Nanobody variants against a DUF6306 domain-containing protein

The site on this DUF6306 domain-containing protein from Sphingosinicella humi posed a problem of mixed chemistry. Its helices placed small and hydrophobic residues among acids and arginines, so a binder had to cover nonpolar surface while accommodating charges of both signs. All structures and binding effects described here were computed, not measured.

Target sequence: MDADELLAALNELLEAERAGVRVALAGRKTASTETMDAFMTRLRDDEARWCAMLAGQIERLGGSASSQCGAFYDKVMALDGTVQRLSLLNRGQGWVVRRLEALIPRVEDEVLRADLREMADSHVENIAATDQVILDMRSGAA

Starting nanobody: DVQLQASGGGSVQAGGSLRLSCVASQNIFEDNFIGWYRQVPGSQRERVALIAGERTLYAGSVEGRFTISRDNAKNSIYLQMNNLKPEDSAVYYCRAFNDDDYWGQGTQVTVSS

Predicted complex (target, then binder):
Amino acid sequence: MDADELLAALNELLEAERAGVRVALAGRKTASTETMDAFMTRLRDDEARWCAMLAGQIERLGGSASSQCGAFYDKVMALDGTVQRLSLLNRGQGWVVRRLEALIPRVEDEVLRADLREMADSHVENIAATDQVILDMRSGAA
Amino acid sequence: DVQLQASGGGSVQAGGSLRLSCVASQNIFEDNFIGWYRQVPGSQRERVALIAGERTLYAGSVEGRFTISRDNAKNSIYLQMNNLKPEDSAVYYCRAFNDDDYWGQGTQVTVSS
């Protein structure tokens, strides 16, 4: 895989993960229970972990880590409800998983490839956890 | 209108196997999260298995015994259930979700001791 192509892909992911951190922070601000606040904190911490990993790998590979946030944050915040925001967040997490799955086979650096696999696995767990929160909220609203 | 039809449930002795099928009326499984859920009366639905992208996730209580799969050419998803236990008795629901949220109507699984 061309080095410039790899760095661009990593920066695209970094900007998406940064948007995820901001979404989780916003969710903490509106959390009405300790359980919701704890969930949003775990999500924020996980997204921030992947931001740090991506930025570190970009710099190790001789690139320049983007300081920008993906447009996804504005799309999520345009929605009014917690269920709607979390649903859209899960769609974004699915996009990240598919991008990682396309990228991983093309990465020759084993350290980076292992980190990207761990990131993909963590996102699937976050998708499941977020979906459970959505299901619980819809169930309570019925 | 998209419809999910779950089938393959039934009664089985403990230790037995069943294979659940879920057929969509349109091609909706390729780009969605795919799941099987189960529910006993009086409880909330619990996620049994999930496909996201090429990855799968299982509930701890079924890991190693159940296998979720997808056949996009047949607009179908499956749940292979091996070494069934009485506590696996439930109504099982298939689901596809991303932008929209589609649920099957359920298929009963009853496992006797």
């Amino acid at each position: 895989m061309d080095a410039d192509e790899l760095l661009a892909a990593l920066n695209e992911l970094l900007e998406a993960e940064r948007a995820g951190v901001r979404v989780a922070l916003a969710g903490r601000k509106t959390a009405s229970t300790e359980t919701m606040d704890a969930f949003m904190t775990r999500l924020r911490d996980d997204e921030a972990r992947w931001c740090a990993m991506l930025a570190g790998q970009i710099e190790r590979l001789g690139g320049s880590a983007s300081s920008q946030c993906g447009a996804f944050y504005d799309k999520v915040m345009a929605l009014d409800g917690t269920v709607q925001r979390l649903s859209l967040l899960n769609r974004g997490q699915g996009w990240v998983v598919r991008r990682l799955e396309a990228l991983i086979p093309r990465v020759e650096d084993e350290v980076l490839r292992a980190d990207l696999r761990e990131m993909a696995d963590s996102h699937v767990e976050n998708i499941a956890a977020t979906d459970q929160v959505i299901l619980d909220m819809r169930s309570g609203a019925a | 209108d998209v419809q999910l039809q779950a089938s393959g449930g039934g009664s089985v002795q403990a230790g037995g196997s069943l294979r659940l099928s879920c057929v969509a009326s349109q091609n909706i499984f390729e780009d969605n999260f795919i799941g099987w859920y189960r529910q006993v009366p009086g409880s909330q639905r619990e996620r049994v298995a999930l496909i996201a992208g090429e990855r799968t996730l299982y509930a701890g209580s079924v890991e190693g015994r159940f296998t979720i799969s997808r056949d996009n050419a047949k607009n179908s998803i499956y749940l292979q259930m091996n070494n069934l236990k009485p506590e696996d008795s439930a109504v099982y629901y298939c689901r596809a979700f991303n932008d929209d949220d589609y649920w099957g109507q359920g298929t009963q699984v009853t496992v006797s001791s």

Numbering runs sequentially along each chain, without an antibody scheme. Each variant was made from, and compared with, the best design so far, called the incumbent.

1. Ala52Phe in CDR2 came with Phe97Tyr in CDR3. The alanine had rested on target Val124, the phenylalanine on target Asp131. Predicted affinity was much lower. Tyr97 kept its contact, while Phe52 lay against target Gly94, Val97 and Arg98, where a rigid ring may have fitted poorly.

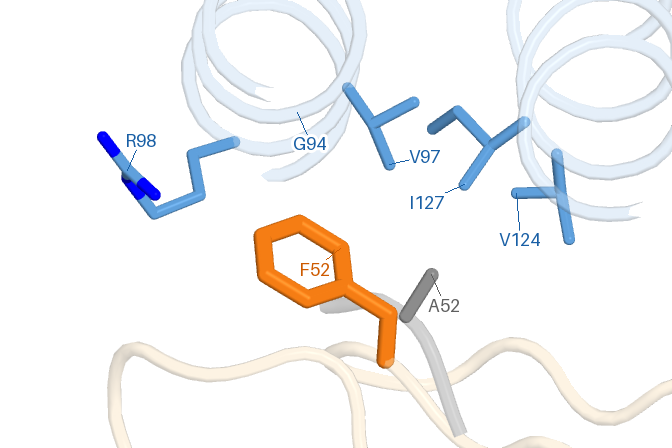
Ala52Phe (old side chain gray, new orange) with target Gly94, Val97, Arg98 and Val124 (blue). Here and below, any dashes link polar atoms that lie close in one sampled model; a bond that most other predictions lack is treated as absent in the text.

2. Glu54Asn and Arg95Val removed two charges. CDR2's Glu54 had hydrogen-bonded through its backbone to target Glu101, and CDR3's Arg95 had formed a salt bridge with target Asp131. The pair was predicted to be very harmful. No reliable pose emerged, plausibly because valine could not replace that bridge.

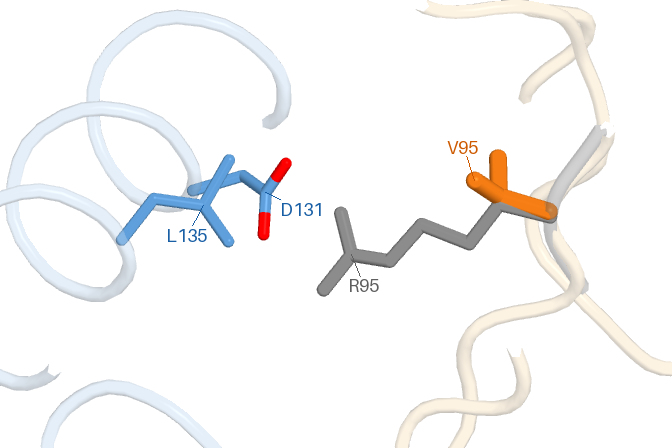
Arg95Val, overlaid on the incumbent's pose, with target Asp131 and Leu135.

3. Arg55Pro in CDR2 accompanied Asp99Ser in CDR3. Arg55 had bridged target Glu101 and Asp121 while covering Ala120 and Val124; Asp99 had paired with target Arg91. Predicted affinity fell sharply. Pro55 still touched Val124 and Ser99 touched Arg91, but all their predecessors' salt bridges were gone, a likely cost.

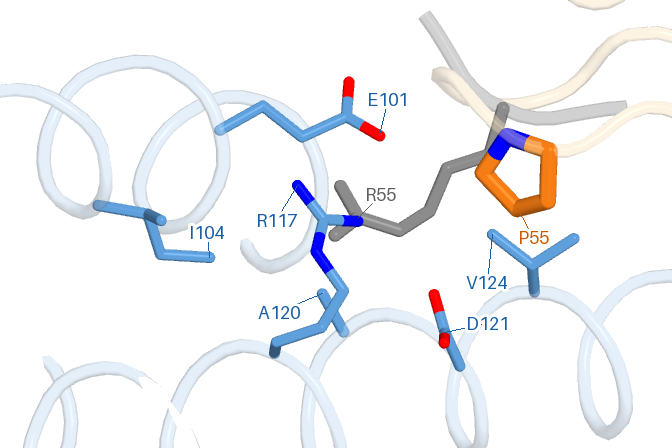
Arg55Pro with target Glu101, Ala120, Asp121 and Val124.

4. Ala52Asn and Arg55Pro altered both CDR2 residues that lay on target Val124. This variant also had far lower predicted affinity. It found no dependable pose. Losing the arginine's acid partners was again a suspect, though the asparagine's share was unknown.

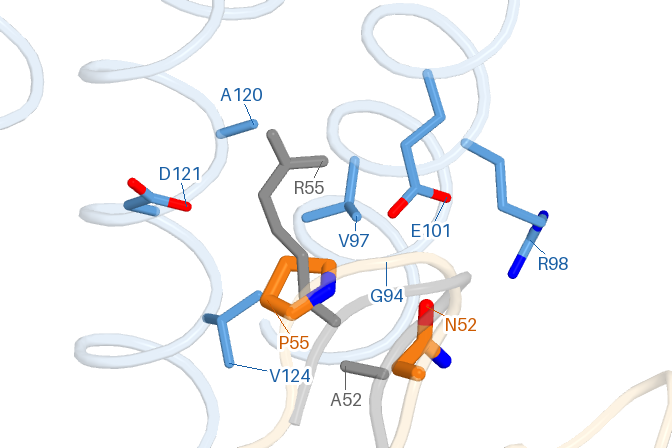
Arg55Pro and Ala52Asn, overlaid on the incumbent's pose, with target Glu101, Asp121 and Val124.

5. Gly53Tyr replaced a CDR2 glycine that grazed target Val97 and Glu101, and Arg95Asn replaced the partner of target Asp131. Together they were predicted to be severely harmful. The complex could not be modelled confidently; added bulk, lost charge or both could have been responsible.

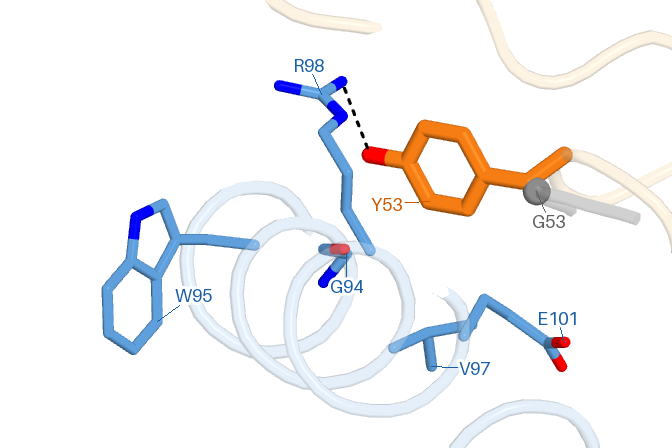
Gly53Tyr with target Gly94, Val97, Arg98 and Glu101.

6. Asp31Glu lengthened a CDR1 residue that brushed target Arg98, while Asp99Met removed the acid paired with target Arg91. Predicted affinity was lower. Glu31 made no lasting contact. Met99 lay against Arg91 and hydrogen-bonded to it through its own backbone, apparently too little to offset the changes.

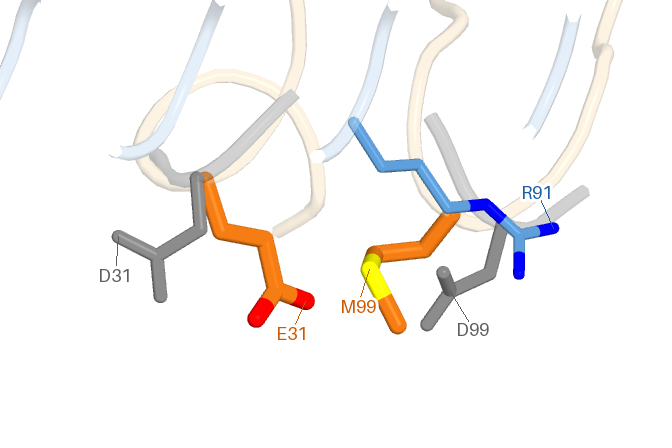
Asp99Met and Asp31Glu with target Arg91.

7. Phe33Ala removed a CDR1 ring that covered target Asn90, Gly94 and Ile127, and Leu57Asn replaced a CDR2 leucine resting on target Glu125. A large drop in predicted affinity followed. Ala33 had no stable partner and Asn57 only skimmed the surface, suggesting a loss of nonpolar packing.

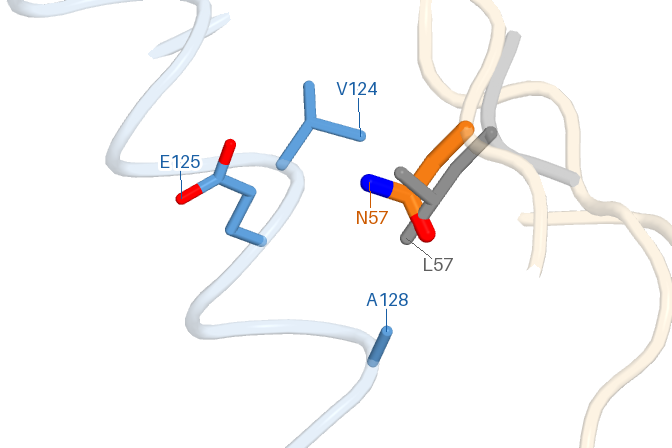
Leu57Asn with target Val124, Glu125 and Ala128.

8. Phe97Met and Asn98Ser changed CDR3 neighbours that had lain on target Asp131 and Arg91, respectively. The edits were predicted to be strongly harmful. Both replacements made only glancing contact, and the nanobody's Leu50 came off target Ala128, so the interface had probably loosened.

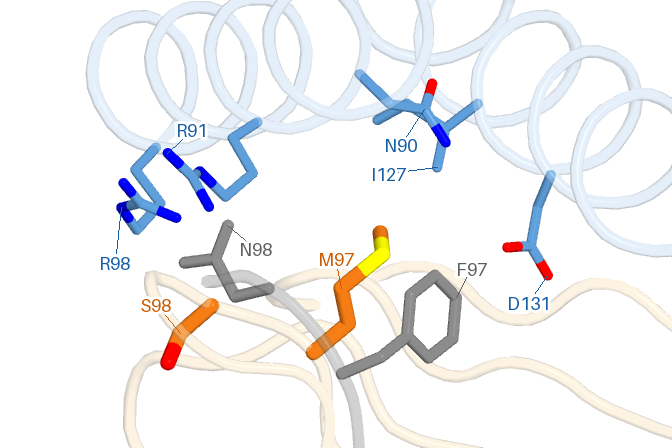
Phe97Met and Asn98Ser with target Asn90, Arg91, Ile127 and Asp131.

9. Phe33Tyr added a hydroxyl to the ring over target Asn90, Gly94 and Ile127; Glu54Asp shortened the acid beside target Glu101. Predicted affinity declined. Tyr33 hydrogen-bonded to the backbone of target Asn90 and Gly94, and Asp54 kept the old contacts. The new bonds may not have repaid the cost of taking a hydroxyl out of water.

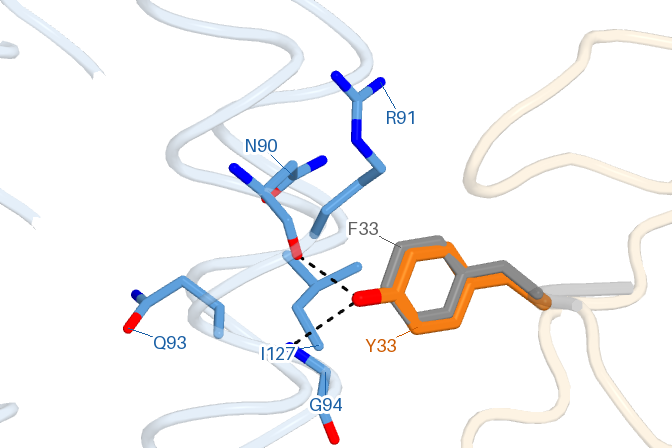
Phe33Tyr with target Asn90, Gly94 and Ile127.

10. Leu50Lys put a charge where a CDR2 leucine had covered target Ala128, and Asp99Thr removed the partner of target Arg91. Predicted affinity was far lower. No convincing pose was found, perhaps because an alanine offers lysine nothing to balance its charge.

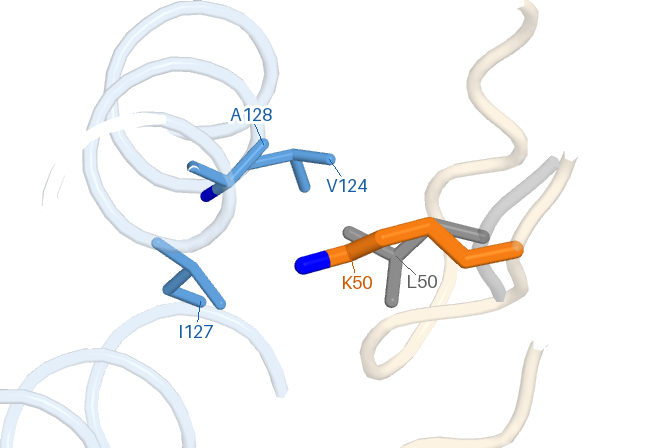
Leu50Lys, overlaid on the incumbent's pose, with target Val124, Ile127 and Ala128.

11. Phe33Val and Arg95Thr shrank the ring on target Ile127 and the arginine paired with target Asp131. The combination was predicted to be very harmful. The nanobody adopted a different pose, with Val33 on target Lys75 and Leu79 and Thr95 hydrogen-bonded to that lysine. The original pose had probably depended on one or both replaced residues.

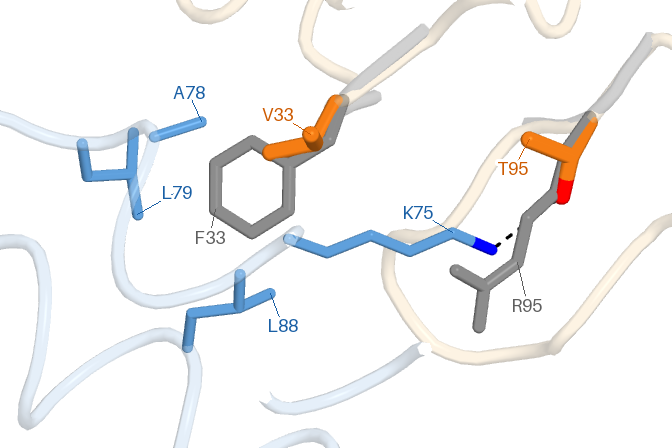
Phe33Val and Arg95Thr, with the incumbent overlaid on the variant's pose, near target Lys75 and Leu79.

12. Phe33Ala, again removing the ring over target Gly94 and Ile127, came with Asp99Tyr opposite target Arg91. The variant had lower predicted affinity. Ala33 again lacked a steady contact, but Tyr99 lay on target Arg91 and Arg98 and hydrogen-bonded to the latter. That may have softened the loss relative to variant 7, which had also given up Leu57.

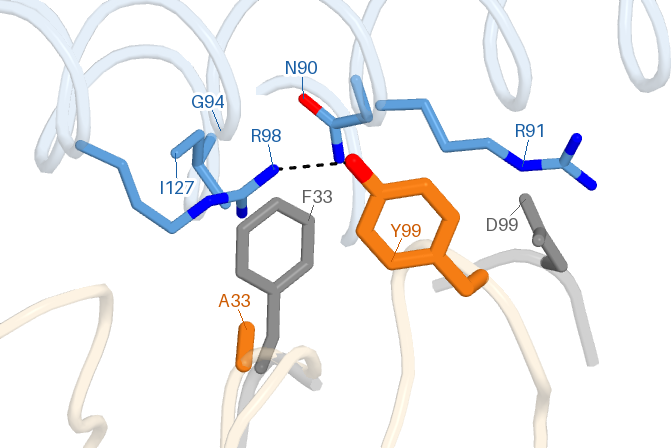
Asp99Tyr and Phe33Ala with target Arg91, Gly94, Arg98 and Ile127.

13. Ala52Gln lengthened the residue on target Val124, and Asp99Thr removed the charge facing target Arg91. Predicted affinity was higher, and this variant became the incumbent. Gln52 lightly touched target Val97, Glu101 and Val124, while Thr99 hydrogen-bonded to target Arg98. The nanobody's Phe33 shifted toward target Val124, and its framework residues Gln44 and Arg45 reached target Asp136 and Gln132. The gain may have come from this reseating, with neither edit isolated. It also pointed to the lysine as the likelier problem in variant 10.

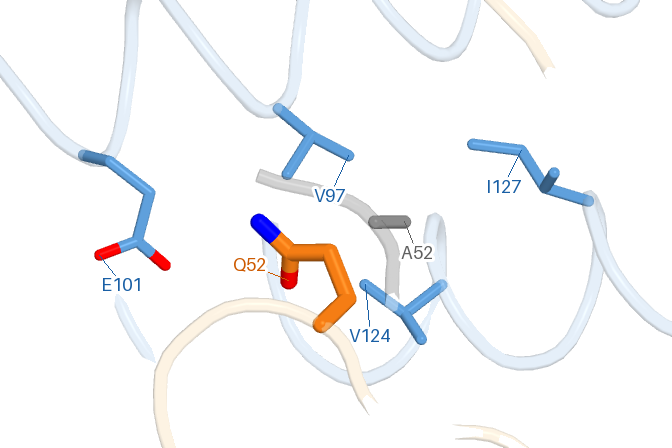
Ala52Gln with target Val97, Glu101 and Val124.

14. Arg55Asp and Asn98Glu introduced two acids. Arg55 had paired with target Glu101 and Asp121, and Asn98 now hydrogen-bonded to target Arg98 and the backbone of target Asn90. The edits were predicted to be highly harmful. No trustworthy pose remained, consistent with repulsion between Asp55 and the target's acids.

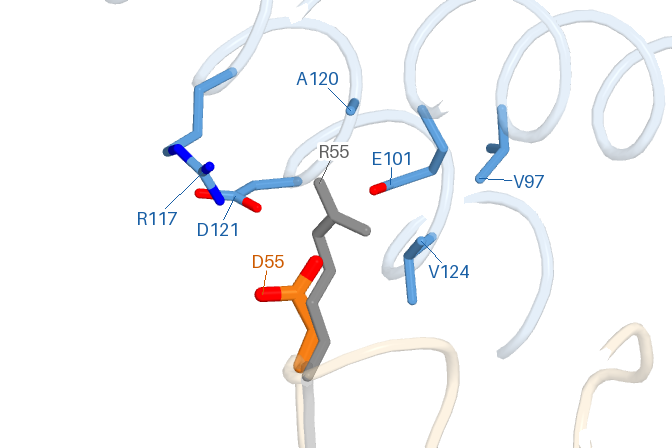
Arg55Asp, overlaid on the incumbent's pose, with target Glu101, Asp121 and Val124.

15. Leu50Met replaced a leucine now only grazing target Ala128, and Arg55Tyr replaced the partner of target Glu101 and Asp121. Predicted affinity dropped steeply. Met50 covered target Val124 and Ala128, and Tyr55 lay on target Val97, Glu101, Ala120 and Val124. This packing apparently could not make up for the lost salt bridges and weakened framework contacts.

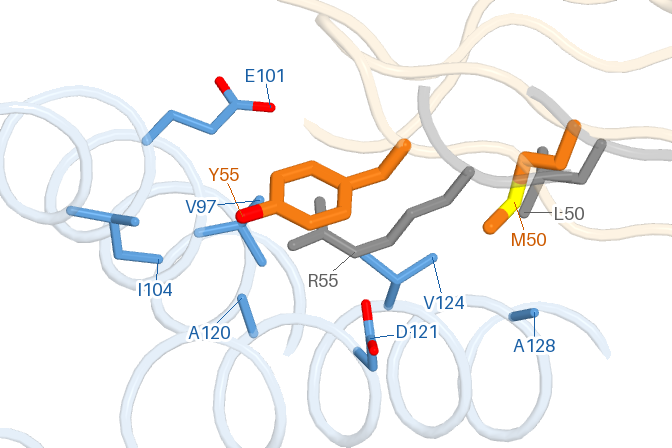
Arg55Tyr and Leu50Met with target Glu101, Asp121, Val124 and Ala128.

16. Gln52Arg added a charge where glutamine had brushed target Val97, Glu101 and Val124; Asp101Glu lengthened a CDR3 acid just within reach of target Arg138. The pair was predicted to be helpful and was carried into a new incumbent. Arg52 took over the salt bridge to target Glu101 despite nearby target Arg98, leaving Arg55 paired with target Asp121. Giving each acid its own arginine was the likelier benefit, since the nanobody's new Glu101 made no steady contact.

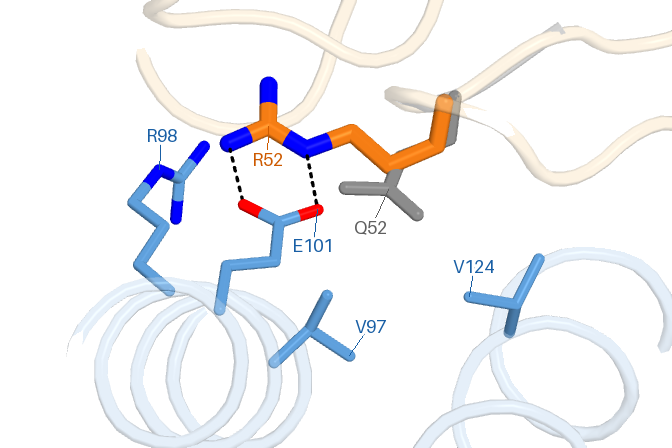
Gln52Arg with target Val97, Arg98, Glu101 and Val124.

17. Arg55Tyr removed the partner of target Asp121, and Phe97Leu replaced the ring on target Ile127 and Asp131. Predicted affinity was much lower. The pose became uncertain, suggesting that Arg52 could not compensate for losing the other arginine, the ring or both.

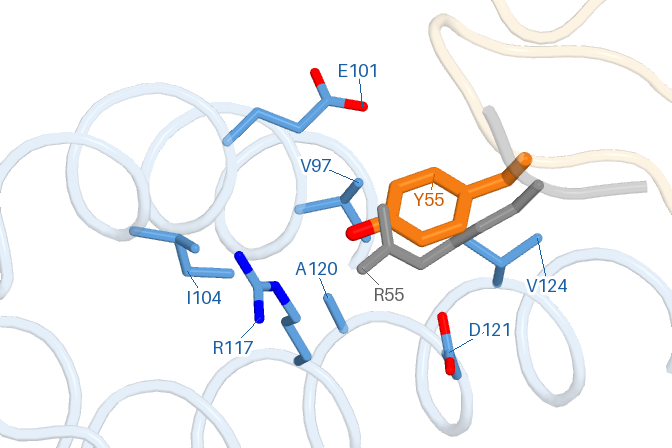
Arg55Tyr with target Glu101, Ala120, Asp121 and Val124.

18. Glu30Arg reversed a CDR1 charge with no steady target contact, and Arg52Ala removed the partner of target Glu101. The result was predicted to be very harmful. Arg30 also found no partner, while Ala52 returned to target Val124 and the nanobody's Phe33 slipped off target Val97 and Val124. The lost salt bridge was the likelier cause, though the charge reversal could have contributed.

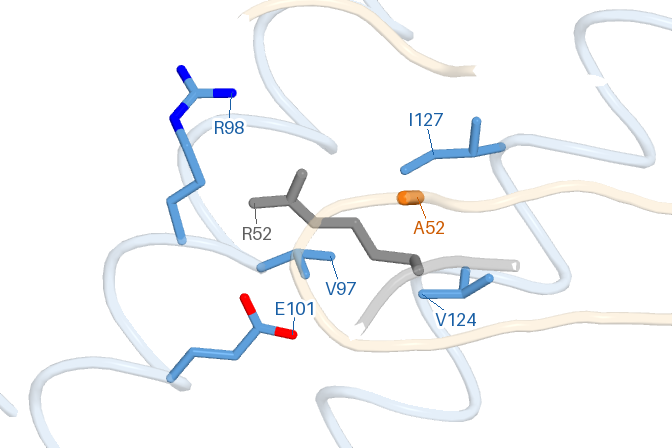
Arg52Ala with target Val97, Arg98, Glu101 and Val124.

Variant 16 was the best design overall, differing from the start by Ala52Arg, Asp99Thr and Asp101Glu. Its predicted affinity was higher than the starting nanobody's, and its interface was modelled with confidence.

Final nanobody: DVQLQASGGGSVQAGGSLRLSCVASQNIFEDNFIGWYRQVPGSQRERVALIRGERTLYAGSVEGRFTISRDNAKNSIYLQMNNLKPEDSAVYYCRAFNTDEYWGQGTQVTVSS

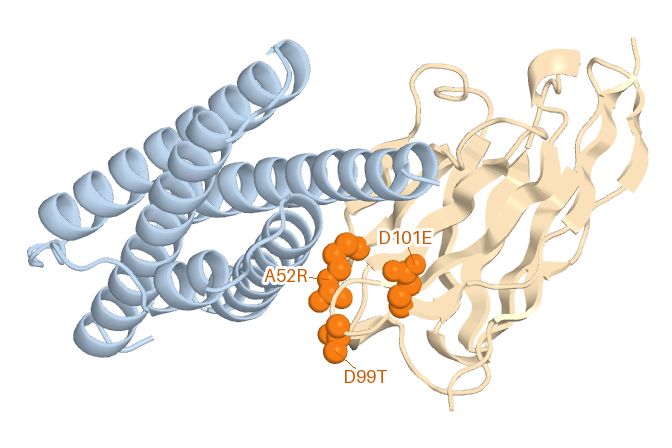
The final complex, with the target pale blue, the nanobody pale orange and side chains that differ from the start as orange spheres.

Although every edit was tested in a pair, the predictions favored a consistent pattern: arginines at nanobody positions 52, 55 and 95, facing target Glu101, Asp121 and Asp131, respectively. They favored phenylalanines at 33 and 97 over the nonpolar patch around target Ile127, and leucines at 50 and 57 against target Ala128 and Val124. In the final model, the nanobody's Asn98 hydrogen-bonded to target Asn90 and Arg98, and its framework held target Asp131, Gln132, Leu135 and Asp136. Position 99 did not need an acid and accepted threonine.

The predictions argued against replacing Arg55 or Arg95, shrinking Phe33 or adding a hydroxyl to it, placing a ring at 52 or 53, and putting a charge at 50. Extra packing or hydrogen bonds alone did not ensure higher predicted affinity; this target favored a binder that paired its acids while keeping the nonpolar patch covered.